The target is an SH2 domain protein from a nematode of the Strongyloidea, and the sequence used here may be just one domain of it.

Target sequence: MGRIVGTDGIFLIRPSASQVNKLVLSVLHGERVSHCLIGQTPQGWGFENGGVYFVTIGDFVRYYSHASLEEHNSEIKTVLALPALGC

Starting binder sequence: SFKEHYKKLFREAAKELSEKQLRNAFKGNQKFFKLLLKQKGFSPKEQKRIEKALEKLFEEVMKEKKAQ

Predicted starting complex, target first:
């Protein structure tokens, strides 16, 4: 697994502007933003053409907070992370 | 900085979404952040501070969108 940099894994999930009933995961990695489609199927929510599906989007987020997105796209070498806030 | 990078994500979404859609998306994402904050063991007080910081950040993005 690649190293998590301070801003890697910052993400947003929002509706797709062009595809009904789909969401977009936008994730920061290596100062790039990648956009991945999330679809809802009878098996649940998951990346399109992925093999893992979740009953809720919350479960999707929880899973990928510990599993690298490399499972979906080999170039996205991060987990979903909290916004890093300095204290 | 984390703030500028997170704003970047919202700005990209703002190009495609209406103001109402963007607010709904923000509310949904706050639930995800809350879930992860609890998972990491942040106290309710710390969680509230982080949530308020994100709200301020989001409102800054909304001001920018309305100005365009």
């Amino acid at each position: 697994m690649g190293r998590i940099v301070g801003t890697d894994g910052i993400f947003l999930i929002r509706p797709s502007a062009s595809q009904v009933n789909k969401l977009v995961l936008s994730v920061l990695h290596g100062e790039r933003v990648s956009h991945c489609l999330i679809g809802q199927t009878p098996q649940g929510w998951g990346f399109e053409n992925g093999g893992v599906y979740f009953v809720t989007i919350g479960d999707f987020v929880r899973y990928y907070s510990h599993a690298s997105l490399e499972e979906h796209n080999s170039e996205i070498k991060t987990v979903l992370a909290l916004p890093a806030l300095g204290c | 900085s984390f703030k500028e990078h997170y704003k970047k994500l919202f700005r990209e979404a703002a190009k495609e979404l209406s103001e109402k859609q963007l607010r709904n998306a923000f509310k949904g994402n706050q639930k995800f952040f809350k879930l992860l904050l609890k998972q990491k063991g942040f106290s309710p007080k710390e969680q509230k501070r982080i949530e308020k910081a994100l709200e301020k950040l989001f409102e800054e993005v909304m001001k920018e969108k309305k100005a365009q």

The site centers on a mostly hydrophobic target strand, I10 to P15, which includes the charged R14. On one side lie target L28 and V33. On the other are a target helix bearing I57, G58, V61, R62, S65 and H66, and a nonpolar loop from A81 to L85.

The binder is a 68-residue, three-helix minibinder. Helix 1 lies along the strands, helix 2 reaches to the target helix, and helix 3 meets the loop. Each step mutates the current lead, the best design so far. All structures and effects described here are computed predictions, with no binding measurements behind them.

Step 1 combines E12T, E16W and N29Y, and predicted binding is far weaker. In the lead, binder E12 hydrogen bonds to target H35, E16 forms a salt bridge with target R14, and N29 hydrogen bonds to the backbone of target I13. The variant cannot be placed reliably. Replacing these polar groups, two of them with bulky rings, may spoil the fit, but no single mutation can be blamed.

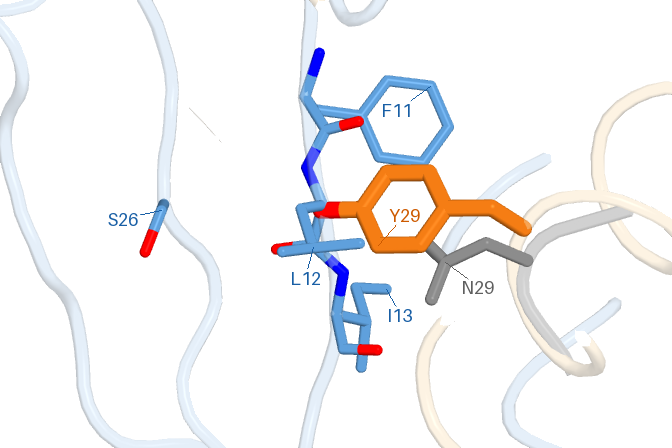
N29Y, with the variant laid onto the earlier pose, shows the old side chain in gray, the new in orange, and target F11, L12, I13 and S26 in blue. These views use one predicted model apiece and draw its polar contacts as dashes; some don't hold up in repeat predictions, and the text doesn't count them.

Step 2, with A25W, N29Y and L35N in helix 2, is computed to be unfavorable. The tryptophan spreads over target L12, R14 and P15 and bonds to the I13 backbone, but the tyrosine loses the asparagine's bond there. Polar N35 also gives up the leucine's contact with target G58 and R62. The losses apparently outweigh the added packing.

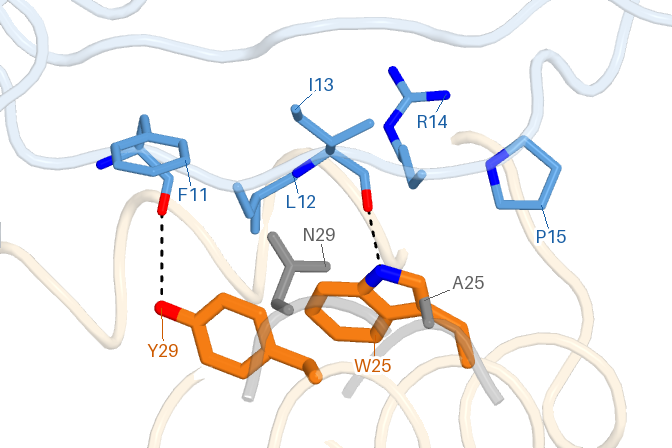
A25W and N29Y are shown beside target F11 through P15.

Step 3 introduces S1L, N29S and F32H, making predicted binding much weaker. No dependable pose emerges. Binder S1 has no steady partner in the lead, so the likelier causes are shortening N29 and putting a polar ring in place of F32, which nestles among target F11, I13, I57, G58 and V61.

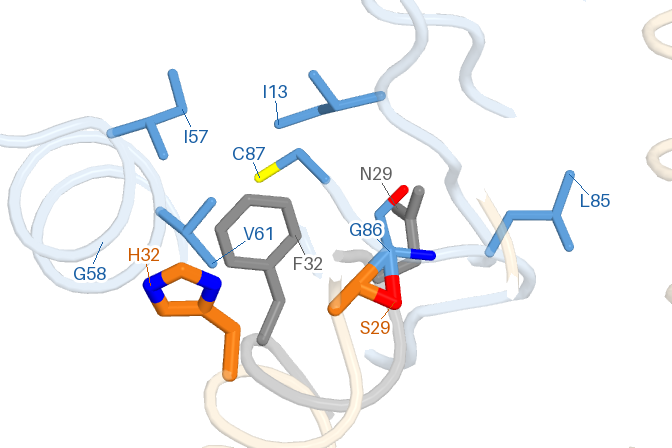
N29S and F32H appear with target residues including I13, I57, G58 and V61.

In step 4, L54V leaves predicted binding about the same. The shorter side chain in helix 3 no longer reaches target P83, while binder Y6 picks up a contact there. The leucine's contact seems dispensable, and the starting design remains the lead.

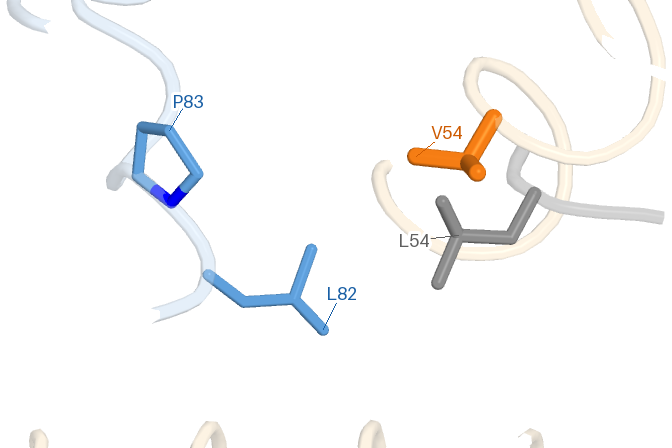
L54V is shown near target L82 and P83.

In step 5, Q39E makes predicted binding stronger. The glutamine, late in helix 2, hydrogen bonds to target S65 and H66. Glutamate keeps the H66 bond and forms a salt bridge with target R62. Since the two side chains are nearly the same size, pairing a negative charge with the arginine is the likely benefit. This variant becomes the current lead.

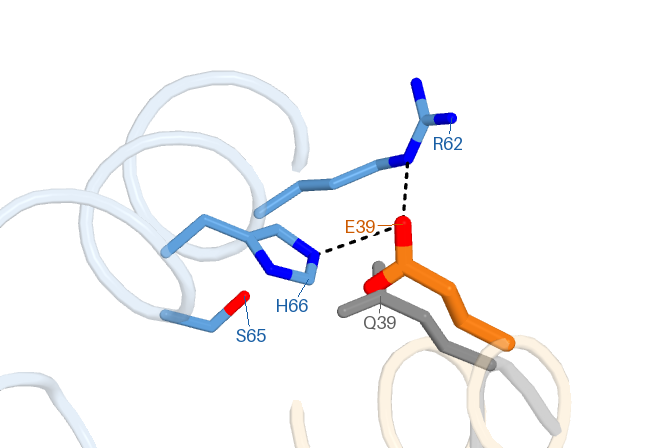
Q39E appears with target R62, S65 and H66.

Step 6 brings L35M, K40N and F42Y, which together are computed to be favorable. The binder's L35 touches only target R62 in the lead, whereas flexible methionine lies across G58, V61 and R62. Binder N40 stays against target L82, which Y42, in the following loop, only grazes. Better coverage of the target helix is a plausible reason, though no mutation is isolated. All three are carried forward.

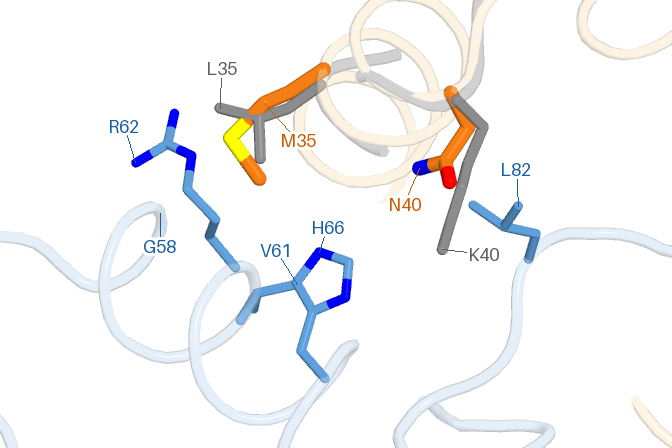
L35M and K40N are drawn with target G58, V61, R62, H66 and L82.

Step 7, I50V, has no appreciable effect on predicted binding. Valine in helix 3 rests on target P83 and L85 just as isoleucine does, suggesting that the extra carbon adds little. The lead keeps isoleucine.

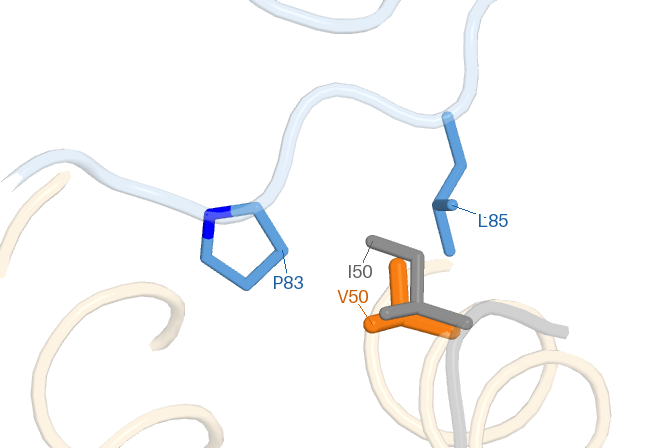
I50V is shown beside target P83 and L85.

With Y6F, L57A and F58H in step 8, predicted binding is essentially unchanged. Without its hydroxyl, the ring at binder position 6 moves from target I10 to L12, trading one hydrophobic partner for another. Binder positions 57 and 58, in helix 3, have no steady target contact before or after. None is kept.

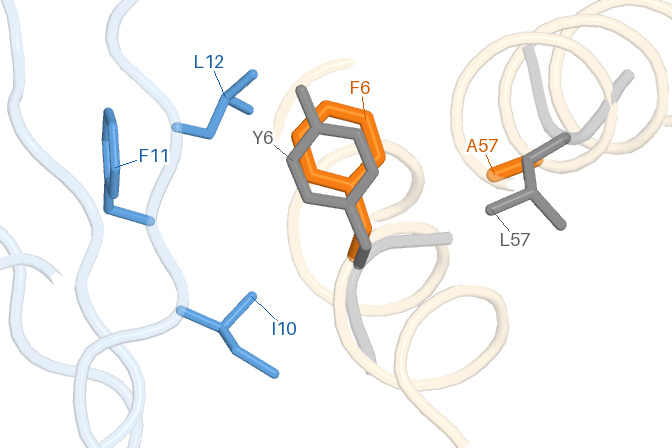
Y6F and L57A appear with target I10, F11 and L12.

Step 9 makes F33M and is computed to be neutral. Methionine reaches from helix 2 to the same target residues, F11 and P83, so this spot seems to accept a nonpolar side chain with or without a ring. The lead is unchanged.

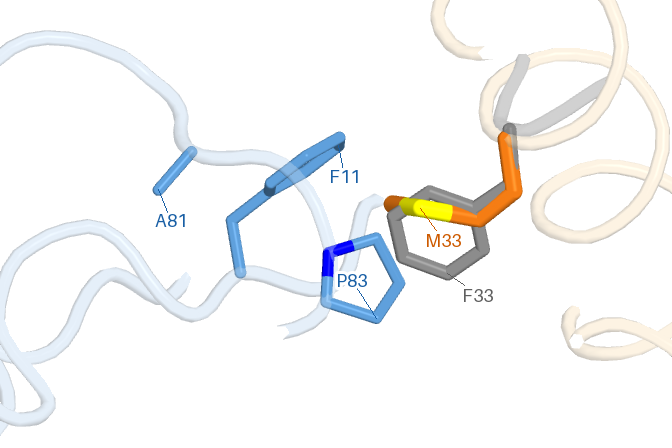
F33M is drawn with target F11, A81 and P83.

Step 10 tries K3R, F32W and N40S, and predicted binding weakens. Binder position 3 stays clear of the target. Tryptophan keeps target I13, I57 and V61 but loses G58, and the short serine scarcely reaches target L82. The larger ring may fit poorly against the target helix, although the serine could share responsibility.

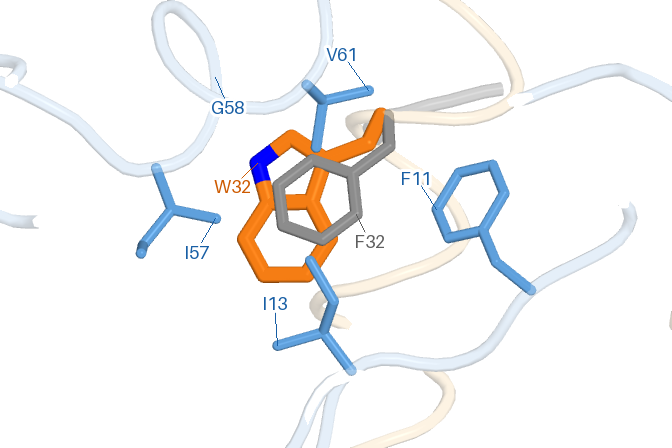
F32W is shown among target F11, I13, I57, G58 and V61.

For H5F, in step 11, predicted binding holds level. Phenylalanine in helix 1 retains the histidine's contacts with target T7 and L28 and drops I10. A more hydrophobic ring evidently offers no advantage here, and it is not adopted.

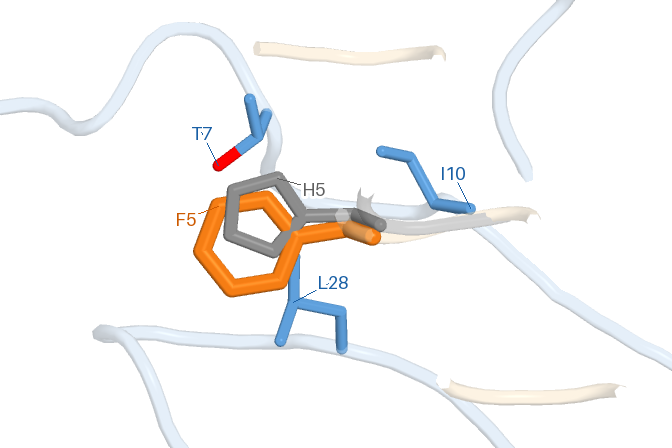
H5F appears beside target T7, I10 and L28.

Step 12 joins A13Y, M35F and E46D and is computed to be strongly unfavorable. The variant has no trustworthy pose. In the lead, small A13 just brushes target L12 and R14, M35 lies on the target helix, and E46 has no steady partner. Rigid rings at binder positions 13 or 35 might crowd the interface.

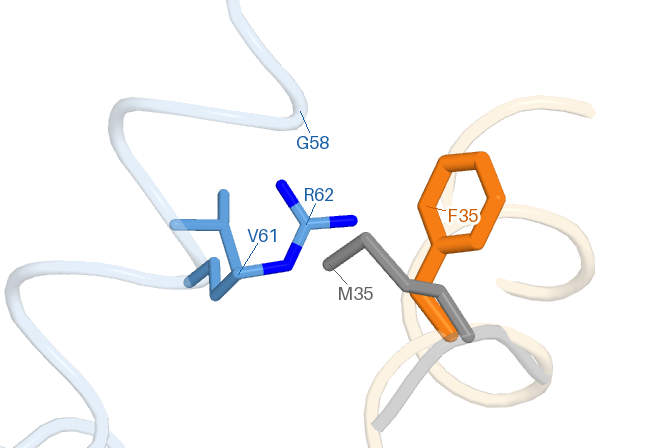
M35F, with the variant laid onto the earlier pose, is shown with target G58, V61 and R62.

After F2Y, A25F and N40V in step 13, predicted binding is far weaker. The binder shifts, and its residue 2 leaves target I10, P83 and A84 for M1. Binder F25 and V40 find additional partners, but E16 loses target A17 and L17 loses target P15. A hydroxyl in a nonpolar patch, or bulk at position 25, may displace the binder. New contacts alone do not make a better interface.

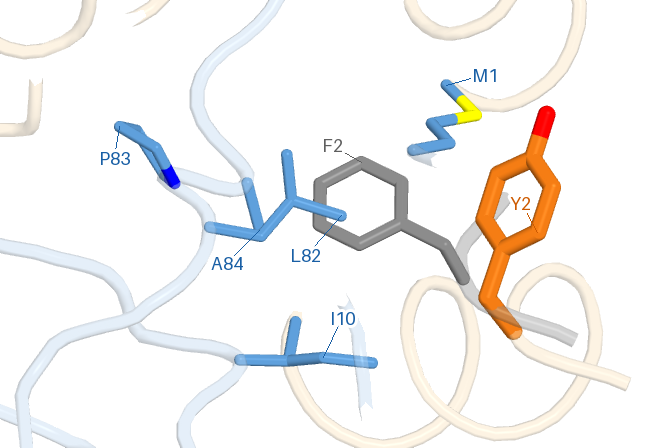
F2Y is drawn with target M1, I10, L82, P83 and A84.

Step 14 combines H5G, F10M and L37M, and predicted binding is stronger. In helix 1, glycine gives up most of the histidine's packing, and M10 only skims target L12, where phenylalanine sat firmly. In helix 2, M37 settles onto target P83, which leucine hardly touched. Binder F2, K8 and L9 gain target L82, L28 and S26, respectively. Less bulk may let helix 1 seat differently, but the contacts do not clearly explain the gain. All three mutations enter the current lead.

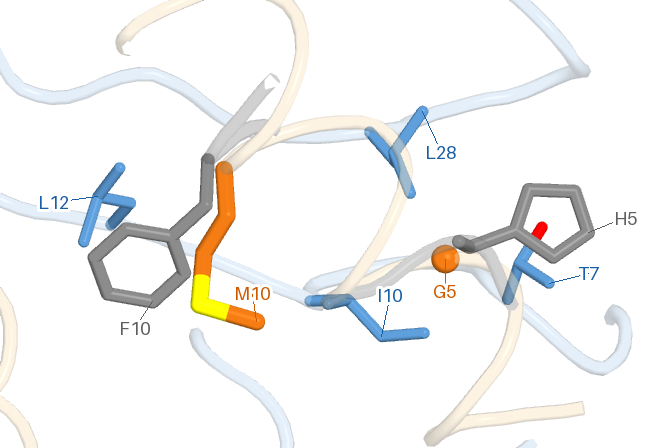
H5G and F10M appear with target T7, I10, L12 and L28.

Step 15, comprising K3E, L36M and N40K, is computed to be unfavorable. Binder E3 loses the lysine's faint contact with the target loop. M36 keeps target F11, V61 and L82 and adds A81, while K40 still meets L82. These local changes explain little. Losses elsewhere may matter more, including a hydrogen bond from binder N29 to the target F11 backbone.

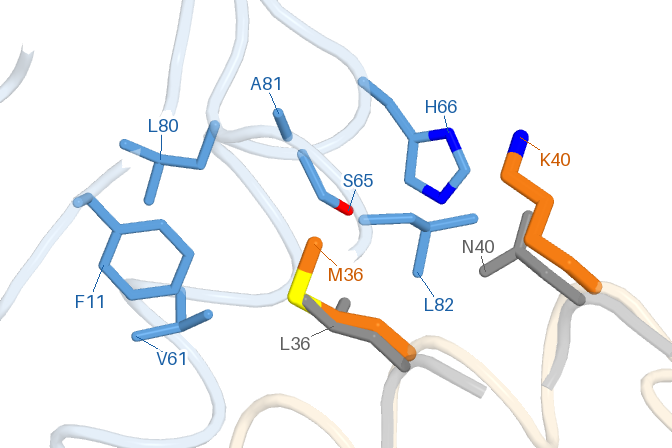
L36M and N40K are shown with target residues including F11, V61, A81 and L82.

Step 16 introduces Q21I, M35W and L36F, and predicted binding becomes much weaker. The binder adopts another pose, in which none of these helix 2 residues holds a target contact. Since Q21 only grazes target P15 in the lead, the likelier trouble is that two large rings cannot fit where M35 and L36 meet target V61.

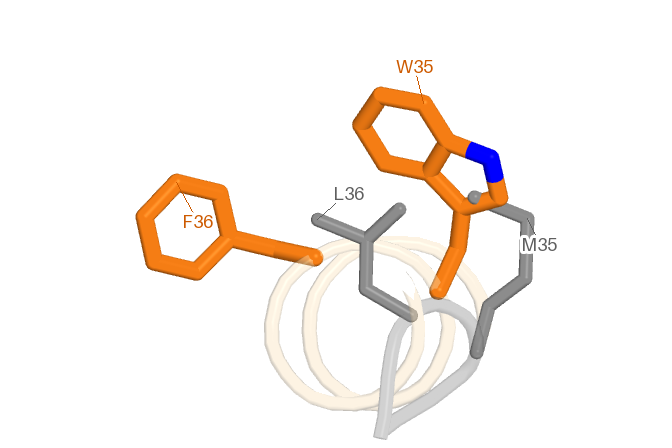
L36F and M35W are shown with the old binder laid onto the new pose.

In step 17, E16S, Q21L and I50V make little difference to predicted binding. Serine forfeits the salt bridge to target R14, L21 remains at the fringe of target P15, and V50 keeps target P83 and L85. That salt bridge therefore looks dispensable, at least in this combination. The lead stands.

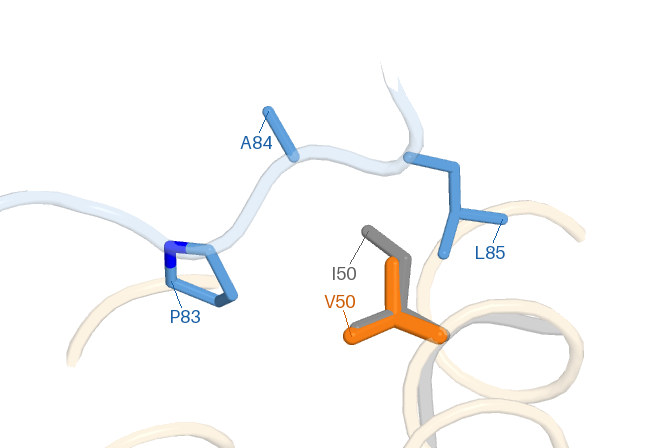
I50V appears with target P83, A84 and L85.

Step 18, L36N, is computed to be neutral. Asparagine loses the leucine's packing against target F11 and V61, keeps L82, and hydrogen bonds to target S65. The new bond may compensate for the lost hydrophobic contact. The lead retains leucine.

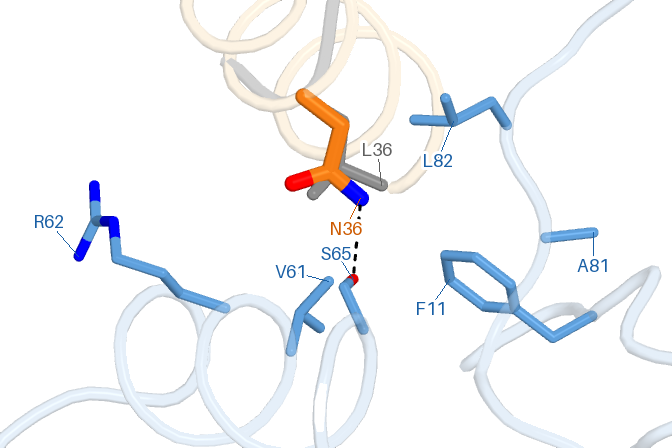
L36N is drawn with target residues including F11, V61, S65 and L82.

Step 19 tries K3E, Y6F and Q21E, with predicted binding about the same. Binder E3 touches target L85 and bonds to the G86 backbone, F6 again trades target I10 for L12, and E21 has no steady partner. The new bond may be offset by the loss of binder N29's bond to target F11. None is carried forward.

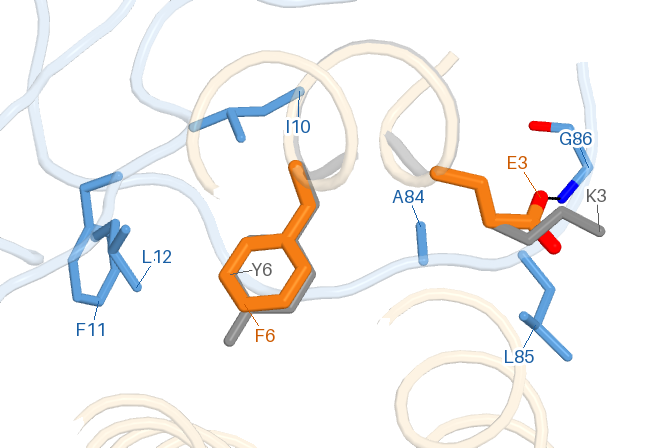
Y6F and K3E appear with target I10 through L12 and A84 through G86.

The best design overall is the lead from step 14, carrying H5G, F10M, L35M, L37M, Q39E, K40N and F42Y. Its predicted binding is far stronger than that of the starting design, and its interface is modelled with confidence.

Final binder sequence: SFKEGYKKLMREAAKELSEKQLRNAFKGNQKFFKMLMKENGYSPKEQKRIEKALEKLFEEVMKEKKAQ

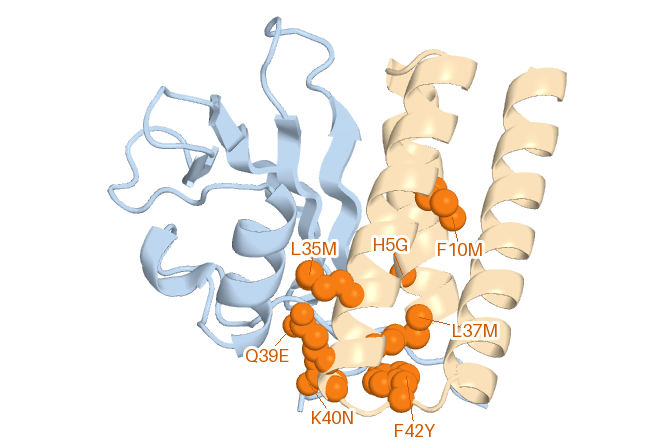
The whole final complex has the target in pale blue, the binder in pale orange, and the side chains that differ from the start as orange spheres.

The predictions favor a broad hydrophobic face with a few well-placed polar groups. On helix 1, binder F2 links target I10 to the loop, and L9 covers the strands. On helix 2, F32 fills the space between the target's strand and helix, while N29 bonds to the backbone of target F11 and I13. Every variant replacing F2, N29 or F32 fares worse, though always alongside other mutations.

The clearest single preference is for glutamate at binder position 39, opposite target R62. Methionines at 35 and 37, facing the target helix and P83, and asparagine at 40, against target L82, are favored as parts of combinations. Binder positions 5, 6, 33, 50 and 54 tolerate the nonpolar substitutions tried, position 16 can do without its charge, and position 36 accepts leucine or a hydrogen-bonding asparagine.

What the predictions mainly discourage is added aromatic bulk along the close-fitting face. Every combination that places a new or larger ring at binder position 13, 16, 25, 29, 32, 35 or 36 is computed to bind more weakly.